# Fitting an antibody to a galactitol transporter subunit

How does one antibody grip a charged helix, a greasy patch and a glycine-rich loop at once? That is the problem posed by this site on subunit IIB of the PTS galactitol transporter, from the Terrabacteria group. Each surface has its own chemistry, and the loop offers little more than backbone.

Target sequence: MKTIVVACGGGVATSQTCAVKLADLLEKNGISPSEFRIEAININSMPQYEKVADIYVSICGEGEKEFDLPTFNGVPFITGMGAEEELQKILEEFRK

Starting antibody Fv: VH: QVQLQESGPGLVKPSETLSLTCTVSGFSVTDYLLHWVRQAPGKGLEWLGVIIHTGKAWYNTPFTSRLTISVDTSKNQFSLKLSSVTAADTAVYYCARLDNFSLDHWGQGTLVTVSS VL: EIVLTQSPDFQSVTPKEKVTITCRASQSVDYYLHWYQQKPDQSPKLLIKHASTLESGIPSRFSGSGSGTDFTLTINSLEAEDAATYYCQQSDKSPWTFGQGTKLEIK

This is the structural model for those sequences.
Amino acid sequence: MKTIVVACGGGVATSQTCAVKLADLLEKNGISPSEFRIEAININSMPQYEKVADIYVSICGEGEKEFDLPTFNGVPFITGMGAEEELQKILEEFRK
Amino acid sequence: QVQLQESGPGLVKPSETLSLTCTVSGFSVTDYLLHWVRQAPGKGLEWLGVIIHTGKAWYNTPFTSRLTISVDTSKNQFSLKLSSVTAADTAVYYCARLDNFSLDHWGQGTLVTVSS
Amino acid sequence: EIVLTQSPDFQSVTPKEKVTITCRASQSVDYYLHWYQQKPDQSPKLLIKHASTLESGIPSRFSGSGSGTDFTLTINSLEAEDAATYYCQQSDKSPWTFGQGTKLEIK
Repeated sequence: MKTIVVACGGGVATSQTCAVKLADLLEKNGISPSEFRIEAININSMPQYEKVADIYVSICGEGEKEFDLPTFNGVPFITGMGAEEELQKILEEFRK
Repeated sequence: QVQLQESGPGLVKPSETLSLTCTVSGFSVTDYLLHWVRQAPGKGLEWLGVIIHTGKAWYNTPFTSRLTISVDTSKNQFSLKLSSVTAADTAVYYCARLDNFSLDHWGQGTLVTVSS
Repeated sequence: EIVLTQSPDFQSVTPKEKVTITCRASQSVDYYLHWYQQKPDQSPKLLIKHASTLESGIPSRFSGSGSGTDFTLTINSLEAEDAATYYCQQSDKSPWTFGQGTKLEIK
């Protein structure tokens, strides 16, 4: 099971929006719900997750350089623009 | 209580810039994606664009060259500027809040008329 | 761009009857389809989110169903206050689009 953390420097509602779409897309692409967990957080909570997260999805570009994790862009999942391309990058990480 | 309120001039001359502000209370503009939608008289709803608190915005295709959405987090406001207006831009303009992919709260709307 | 086509454009209805409005998407929007009610001179009001989830405070006579490309809004026992224009809206892919609207009037 992989832990995905979705974070934004604003409120948690934006992270939750991204998390909902990402979960749906993963399931549609053959990833069982038992294979992942998504935590939607404010970026200020990210240090608590750095050692336990497998994947970081950044919405606002905040904290990307500060964490040693595979990092992906969350914005396409909120806007619906470029979501498939970014999703394929995340799916490749799941194969590892 | 969540509230959004549009404000700005109700009359704009052709070729000039339409400028509106949405003032938000009951939540912070930093917490939600914020949208502009318009409705020409007797017509349907048209999505204009969305902004996130960092100032990054995305626009409906016909408006990419004329529309600017901005946010002022210190005033809890976001704004719309539409340049080079014509009579086709006469509409009621709404601001709205996004929660989990649906627009759950809307302003009351403000009519902007483009006329000489 | 995803085109949403509503049917009918207009319907004159009798109170207490069941009303059905359809929305068809030109390509799949999964369940990212929402329904709004707009009364004359008012802003739109969210009724149904994600195809079938009733928004808080909306009467239970309203319901939604469907996924992918075909969606339905149902009013099970129409009340006079339900006279309005109804819009579907998709938020799956940018640009976000609305249906052309369905106007309900009371006979």

The structures here are computed, so read every effect on binding as a prediction rather than a measurement. H: and L: mark the antibody's heavy and light chains, and residues without a prefix belong to the target. Numbering runs sequentially along each chain. Each step mutates the baseline, the best design so far.

## The heavy-chain loops and their light-chain neighbors

Step 1. In CDR-H3, H:Phe101 rests against Thr17, Lys21 and Ile78, while L:Tyr31 in CDR-L1 lies against Asp24. What happens with H:Phe101Leu and L:Tyr31Arg?

Result: The pair is predicted to be tolerated, and the baseline stays. Leucine reaches the same residues, and arginine forms a salt bridge with Asp24. A close approach between the negative charges of L:Asp30 and Asp24 also disappears, but these changes yield no net gain.

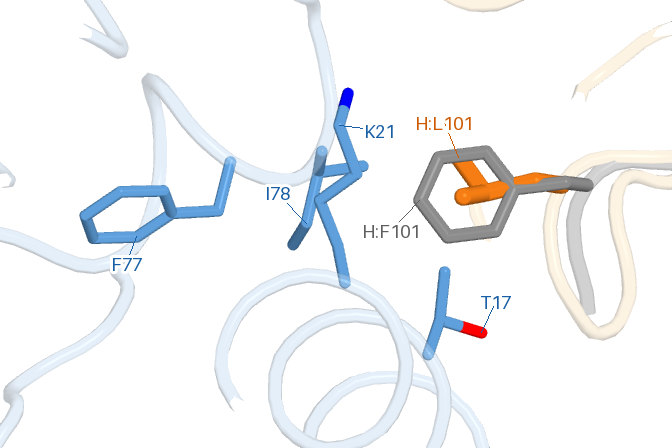
H:Phe101Leu beside Thr17, Lys21 and Ile78, with the old side chain gray, the new one orange and target residues blue. Here and below, any dashes link polar atoms that lie close in one sampled model; the text goes by what most predictions agree on, which may be fewer bonds.

Step 2. H:Asp31 in CDR-H1 touches Gly11, and H:Phe101 spans Thr17, Lys21 and Ile78. How do H:Asp31Tyr and H:Phe101Ser fare?

Result: They are predicted to be severely damaging and are dropped. The antibody cannot be placed reliably on the target. Serine may be too small and polar to replace the ring, though the added tyrosine could also be responsible.

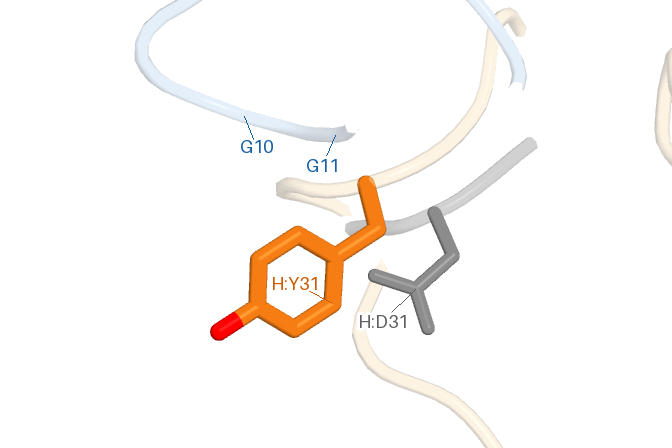
H:Asp31Tyr near Gly10 and Gly11.

Step 3. H:Asn100 in CDR-H3 only grazes Thr17 and Val20. What does H:Asn100Gln do?

Result: The predicted effect is neutral, so asparagine stays. Glutamine, one carbon longer, also reaches Gln16, but all its contacts remain faint.

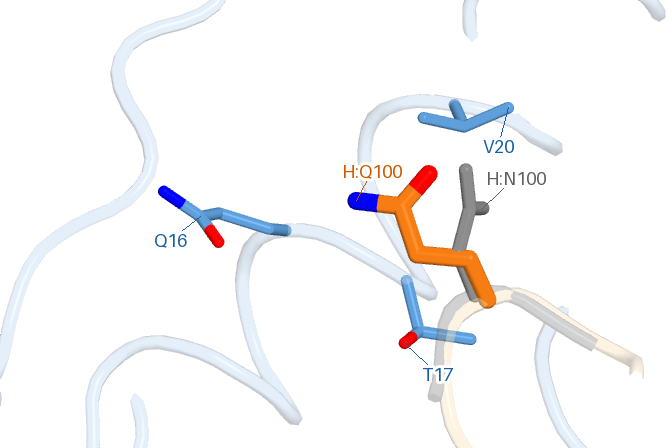
H:Asn100Gln beside Gln16, Thr17 and Val20.

Step 4. H:Leu98 in CDR-H3 has no consistent target contact. L:Ser94 in CDR-L3 touches Met81 and shares a backbone hydrogen bond with Thr79. What follows from H:Leu98Glu and L:Ser94Gly?

Result: The pair is predicted to be advantageous and becomes the baseline. Glutamate brushes Thr17, while glycine keeps the backbone bond and gives up Met81. These contacts do not explain the gain, and neither mutation can be credited alone.

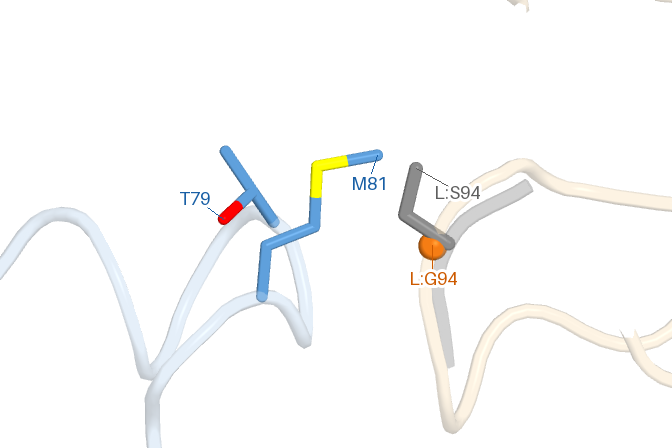
L:Ser94Gly beside Thr79 and Met81.

Step 5. H:Leu33 in CDR-H1 sits against Ile78. What is the effect of H:Leu33Asp?

Result: This single mutation is predicted to be severely damaging, so leucine stays. Aspartate leaves Ile78 and hydrogen bonds to Thr14. Elsewhere, H:His53 gains contact with Cys8, and L:Asp30 loses its packing against Lys28. The new bond probably cannot repay the cost of losing a hydrophobic contact and partly burying a charge.

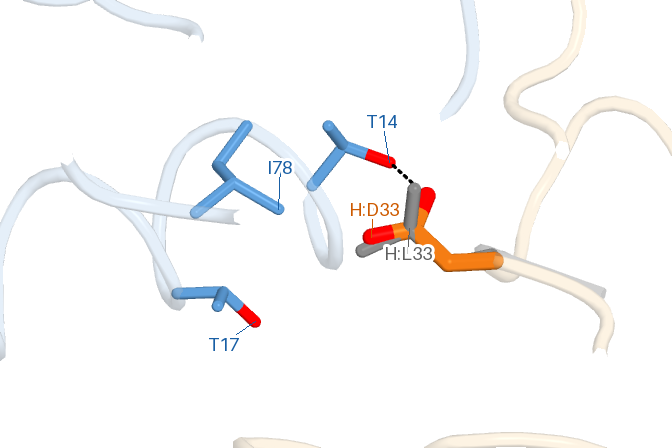
H:Leu33Asp among Thr14, Thr17 and Ile78.

## Aromatic contacts and the charged helix

Step 6. H:Tyr32 in CDR-H1 covers Ala13. L:Tyr32 in CDR-L1 lies along Lys21 and hydrogen bonds to Asp24. What comes of H:Tyr32Asn with L:Tyr32Pro?

Result: The combination is predicted to be highly damaging and is set aside. No dependable binding geometry emerges. Both rings are gone, and proline might also distort the light-chain loop.

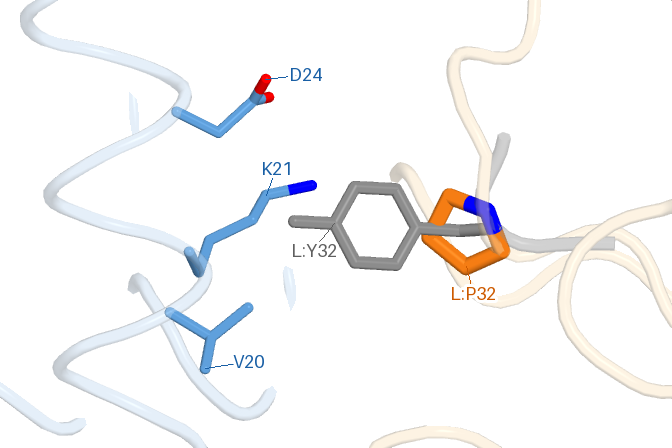
L:Tyr32Pro beside Val20, Lys21 and Asp24.

Step 7. H:Trp58 in CDR-H2 contacts Val75 and Thr79, while L:Tyr32 engages Lys21 and Asp24. How does the interface respond to H:Trp58Tyr and L:Tyr32Phe?

Result: Although both positions stay aromatic, the pair is predicted to be severely damaging, and the baseline holds. H:Tyr58 keeps its partners and adds Met81. L:Phe32 still meets Lys21 but has no hydroxyl to offer Asp24. That missing hydrogen bond is a plausible cause, although the smaller heavy-chain ring may contribute.

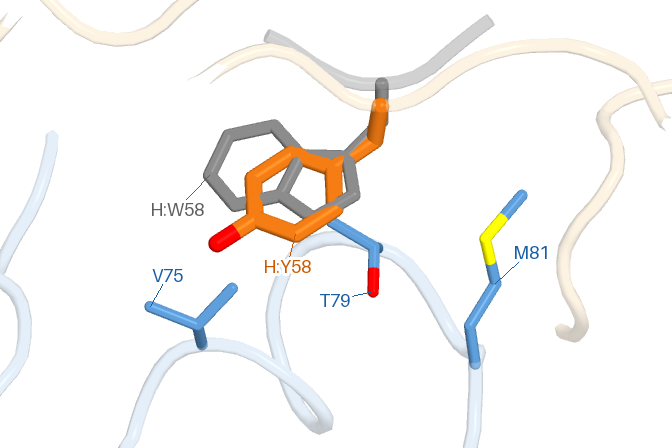
H:Trp58Tyr beside Val75, Thr79 and Met81.

Step 8. H:Ile52 in CDR-H2 makes no lasting target contact, while L:Tyr32 touches Lys21 and Asp24. What about H:Ile52Tyr with L:Tyr32Lys?

Result: These mutations are predicted to be very damaging and are discarded. The modeled complex is too uncertain to show contacts. Lysine could be repelled by Lys21, and the bulkier H:Tyr52 could crowd its surroundings.

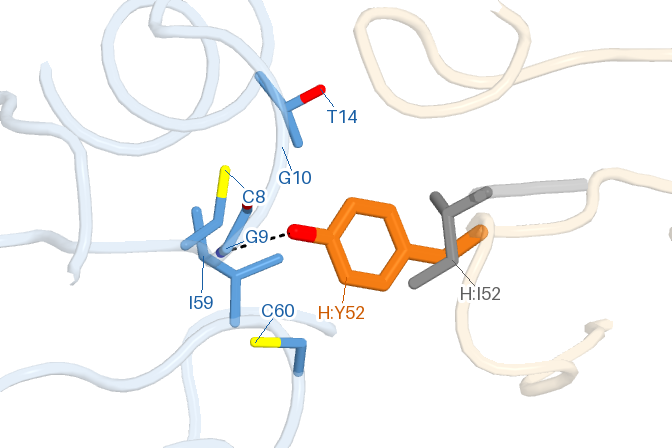
H:Ile52Tyr near Cys8, Gly9, Gly10, Thr14, Ile59 and Cys60.

Step 9. H:Tyr32 rests on Ala13. L:Asp30 in CDR-L1 forms a salt bridge with Lys28 but sits near the like-charged Asp24. What do H:Tyr32Asn and L:Asp30Tyr do together?

Result: They are predicted to be tolerated, leaving the baseline unchanged. Asparagine skims Thr14, and tyrosine lies against Lys28. Relief from repulsion may offset the lost salt bridge. Since H:Tyr32Asn is accommodated here, proline becomes the likelier culprit in step 6.

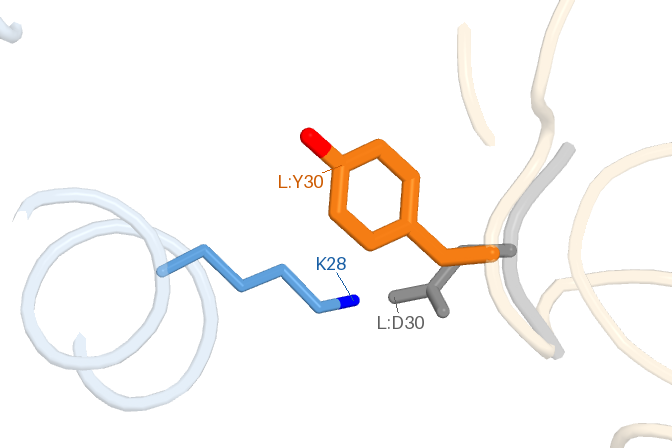
L:Asp30Tyr beside Lys28.

Step 10. With H:Tyr32 still on Ala13, and L:Asp30 paired with Lys28 near Asp24, how do H:Tyr32Ala and L:Asp30Arg compare?

Result: This pair is predicted to be severely damaging and is not kept. There is no trustworthy arrangement to inspect. Arginine may repel Lys28, or alanine may leave too little side chain to support CDR-H1.

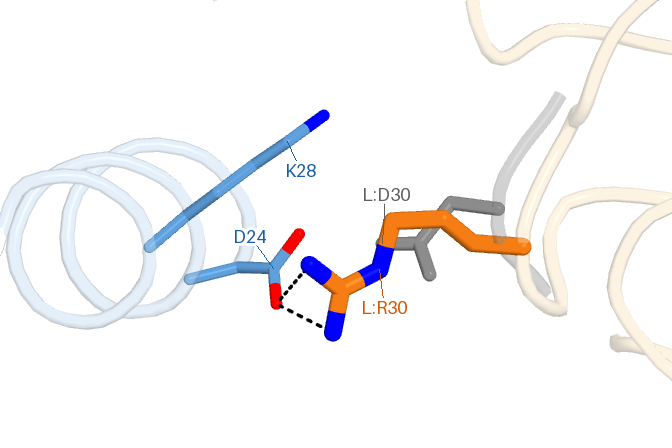
L:Asp30Arg near Asp24 and Lys28.

Step 11. H:Trp58 lies over Val75 and Thr79. L:Asp92 in CDR-L3 holds Lys21 through a salt bridge and a backbone hydrogen bond. What happens with H:Trp58Asn and L:Asp92Trp?

Result: The change is predicted to be damaging, so the baseline stands. Asparagine hydrogen bonds to Thr79 and touches Met81 but loses Val75. Tryptophan keeps the backbone bond and contacts Lys21, Leu25 and Lys28, without the salt bridge. H:Val50 gains contact with Thr79, while the hydrogen bonds from H:His53 to Gly10 and L:Gly94 to Thr79 disappear. The new contacts apparently cannot replace those lost.

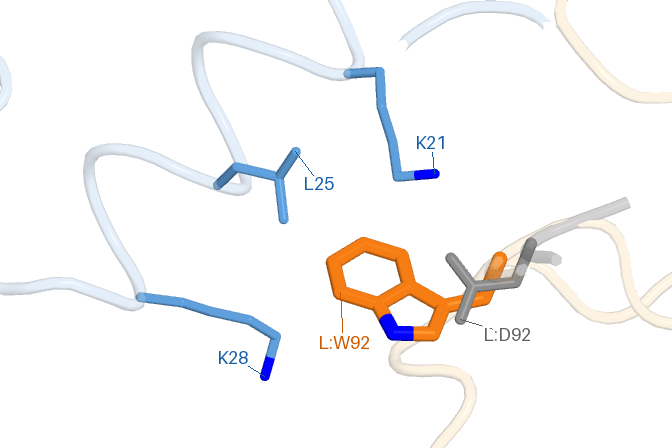
L:Asp92Trp beside Lys21, Leu25 and Lys28.

## The CDR3 loops and the target's backbone

Step 12. H:Asn100 still lightly touches Thr17 and Val20. What does H:Asn100Gln do in a baseline carrying H:Glu98 and L:Gly94?

Result: This time it is predicted to be advantageous and is carried forward. Glutamine grazes Gln16, Thr17 and Val20 just as in step 3, so the contacts do not explain the difference. Its value seems to depend on the surrounding sequence.

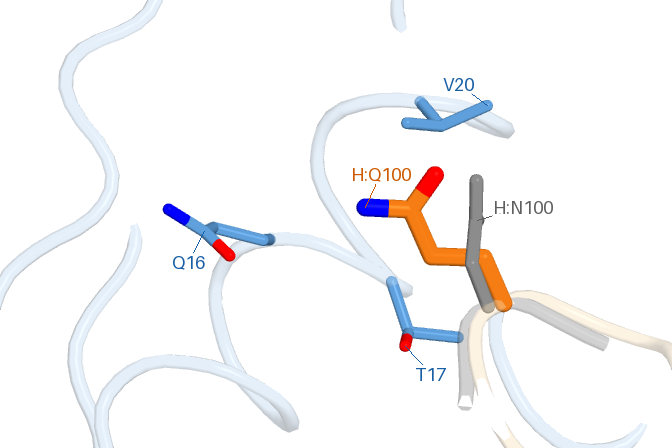
H:Asn100Gln with Gln16, Thr17 and Val20.

Step 13. L:Lys93 in CDR-L3 makes only glancing contact with Thr79 and Gly80. How does L:Lys93Asn fare?

Result: It is predicted to be damaging, and lysine stays. Asparagine makes the same faint contacts, which leaves the cause unclear.

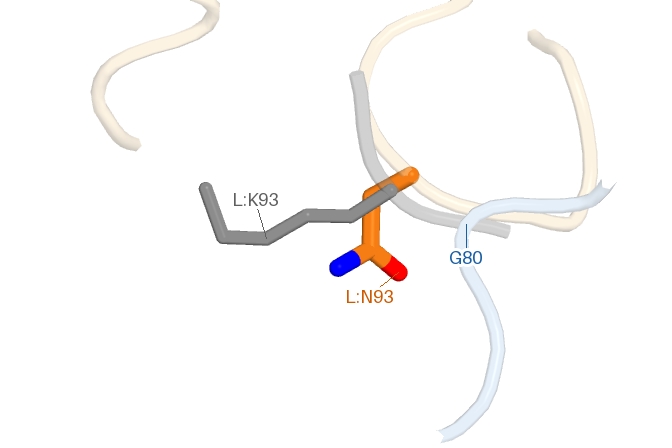
L:Lys93Asn beside Gly80.

Step 14. L:Gly94 now shares backbone hydrogen bonds with Thr79 and Gly80. What follows from L:Gly94Ser?

Result: Restoring serine is predicted to be damaging, so the baseline keeps glycine. Serine retains the Thr79 bond and touches Met81, but loses the Gly80 bond. Packing of H:Trp47 against Met81 and L:Asp30 against Lys28 also goes. Serine may shift how this loop settles on the target.

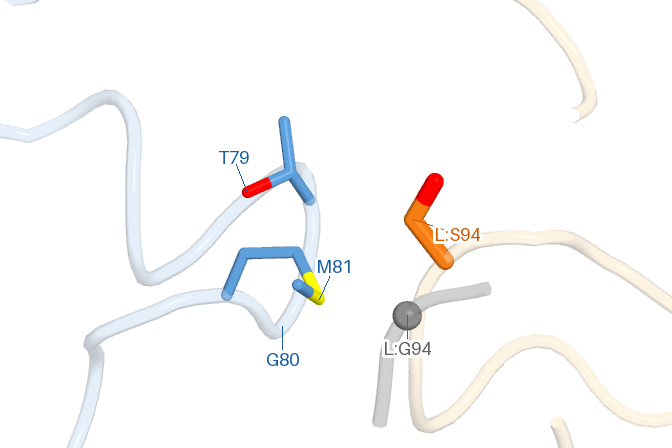
L:Gly94Ser beside Thr79, Gly80 and Met81.

Step 15. L:Tyr31 now hydrogen bonds to Asp24 as well as lying against it, and L:Gly94 bonds to the backbone of Thr79 and Gly80. What do L:Tyr31Arg and L:Gly94Met do?

Result: Together they are predicted to be advantageous, and both join the baseline. Arginine forms a salt bridge with Asp24. Methionine loses the Gly80 bond but keeps the one to Thr79 and nestles against that residue. H:Gln100 settles onto Val20, while H:Trp47 loses Met81. Charge pairing and added packing may both help, though neither mutation is tested alone. Evidently this CDR-L3 position has room for a side chain, so size alone is unlikely to explain serine's result.

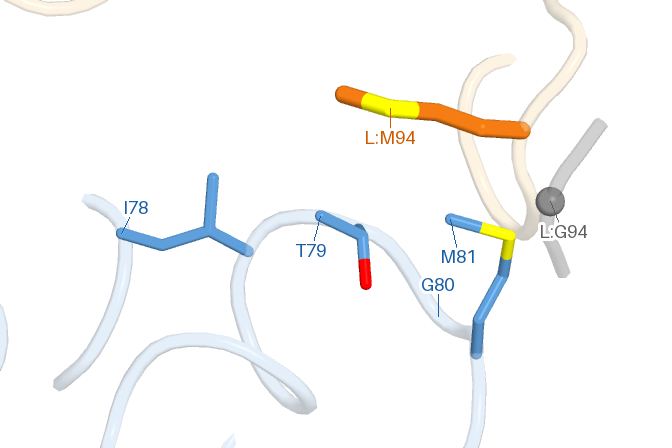
L:Gly94Met among Ile78, Thr79, Gly80 and Met81.

Step 16. H:His53 in CDR-H2 lies against Gly9 and Gly10 and hydrogen bonds to the Gly10 backbone. L:Lys93 now rests on Gly80. What is the effect of H:His53Leu with L:Lys93Thr?

Result: The pair is predicted to be tolerated but is not adopted. Leucine trades the hydrogen bond for contact with Cys8, Gly9, Gly10 and Cys60, while threonine skims Thr79, Gly80 and Met81. H:Asp31 gains a hydrogen bond to the Gly11 backbone, and H:Leu33 reaches Thr14. Gains and losses plausibly cancel.

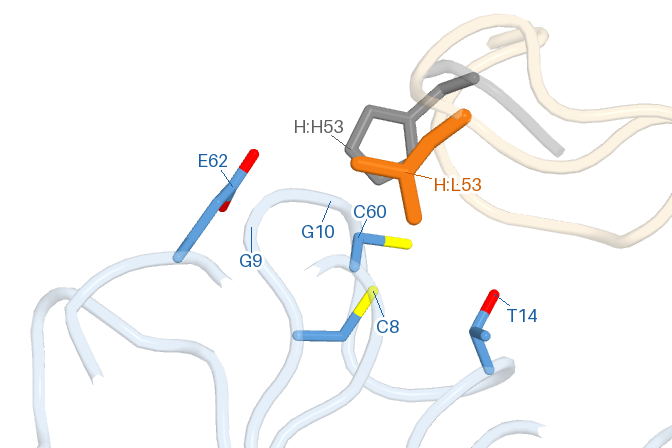
H:His53Leu near Cys8, Gly9, Gly10 and Cys60.

## The whole interface

The best design carries H:Leu98Glu, H:Asn100Gln, L:Tyr31Arg and L:Ser94Met relative to the start. Together they are predicted to be strongly advantageous, and the interface is modeled with confidence.

Its sequence: VH: QVQLQESGPGLVKPSETLSLTCTVSGFSVTDYLLHWVRQAPGKGLEWLGVIIHTGKAWYNTPFTSRLTISVDTSKNQFSLKLSSVTAADTAVYYCAREDQFSLDHWGQGTLVTVSS VL: EIVLTQSPDFQSVTPKEKVTITCRASQSVDRYLHWYQQKPDQSPKLLIKHASTLESGIPSRFSGSGSGTDFTLTINSLEAEDAATYYCQQSDKMPWTFGQGTKLEIK

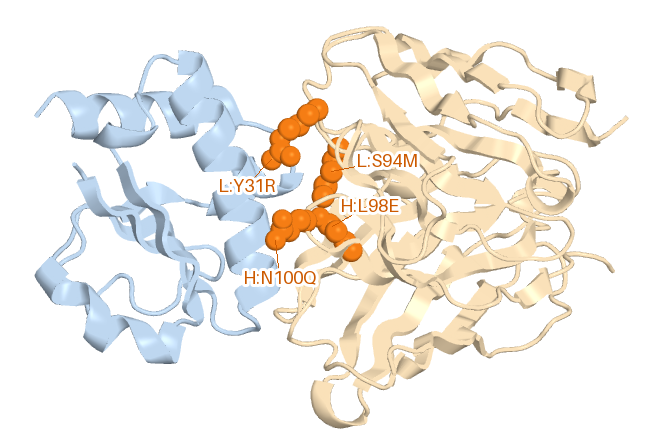
The whole complex, with the target pale blue, the antibody pale orange and side chains that differ from the start as orange spheres.

What does this target want from a binder? Around Ile78, the predictions favor hydrophobic side chains at H:Leu33 and H:Phe101, with leucine a possible substitute for the latter. H:Trp58 covers nearby Val75 and Thr79, though its replacements are only tested in pairs.

Along the charged helix, the favored design matches L:Asp92 to Lys21, L:Arg31 to Asp24 and the more negotiable L:Asp30 to Lys28. L:Tyr32 supplies both a ring and a hydroxyl, and every variant lacking it is predicted to bind far worse, although each carries another mutation.

Backbone hydrogen bonds link H:Thr30 to Gly11 and L:Met94 to Thr79. At that light-chain position, the predictions prefer glycine, or methionine alongside L:Arg31, over serine. They also favor the longer amide of H:Gln100 in the background containing H:Glu98 and L:Gly94.

The predictions argue against aspartate in place of H:Leu33 and asparagine in place of L:Lys93. Less directly, they warn against putting small polar residues where H:Phe101 and H:Trp58 sit, or facing the target's lysines with positive charges.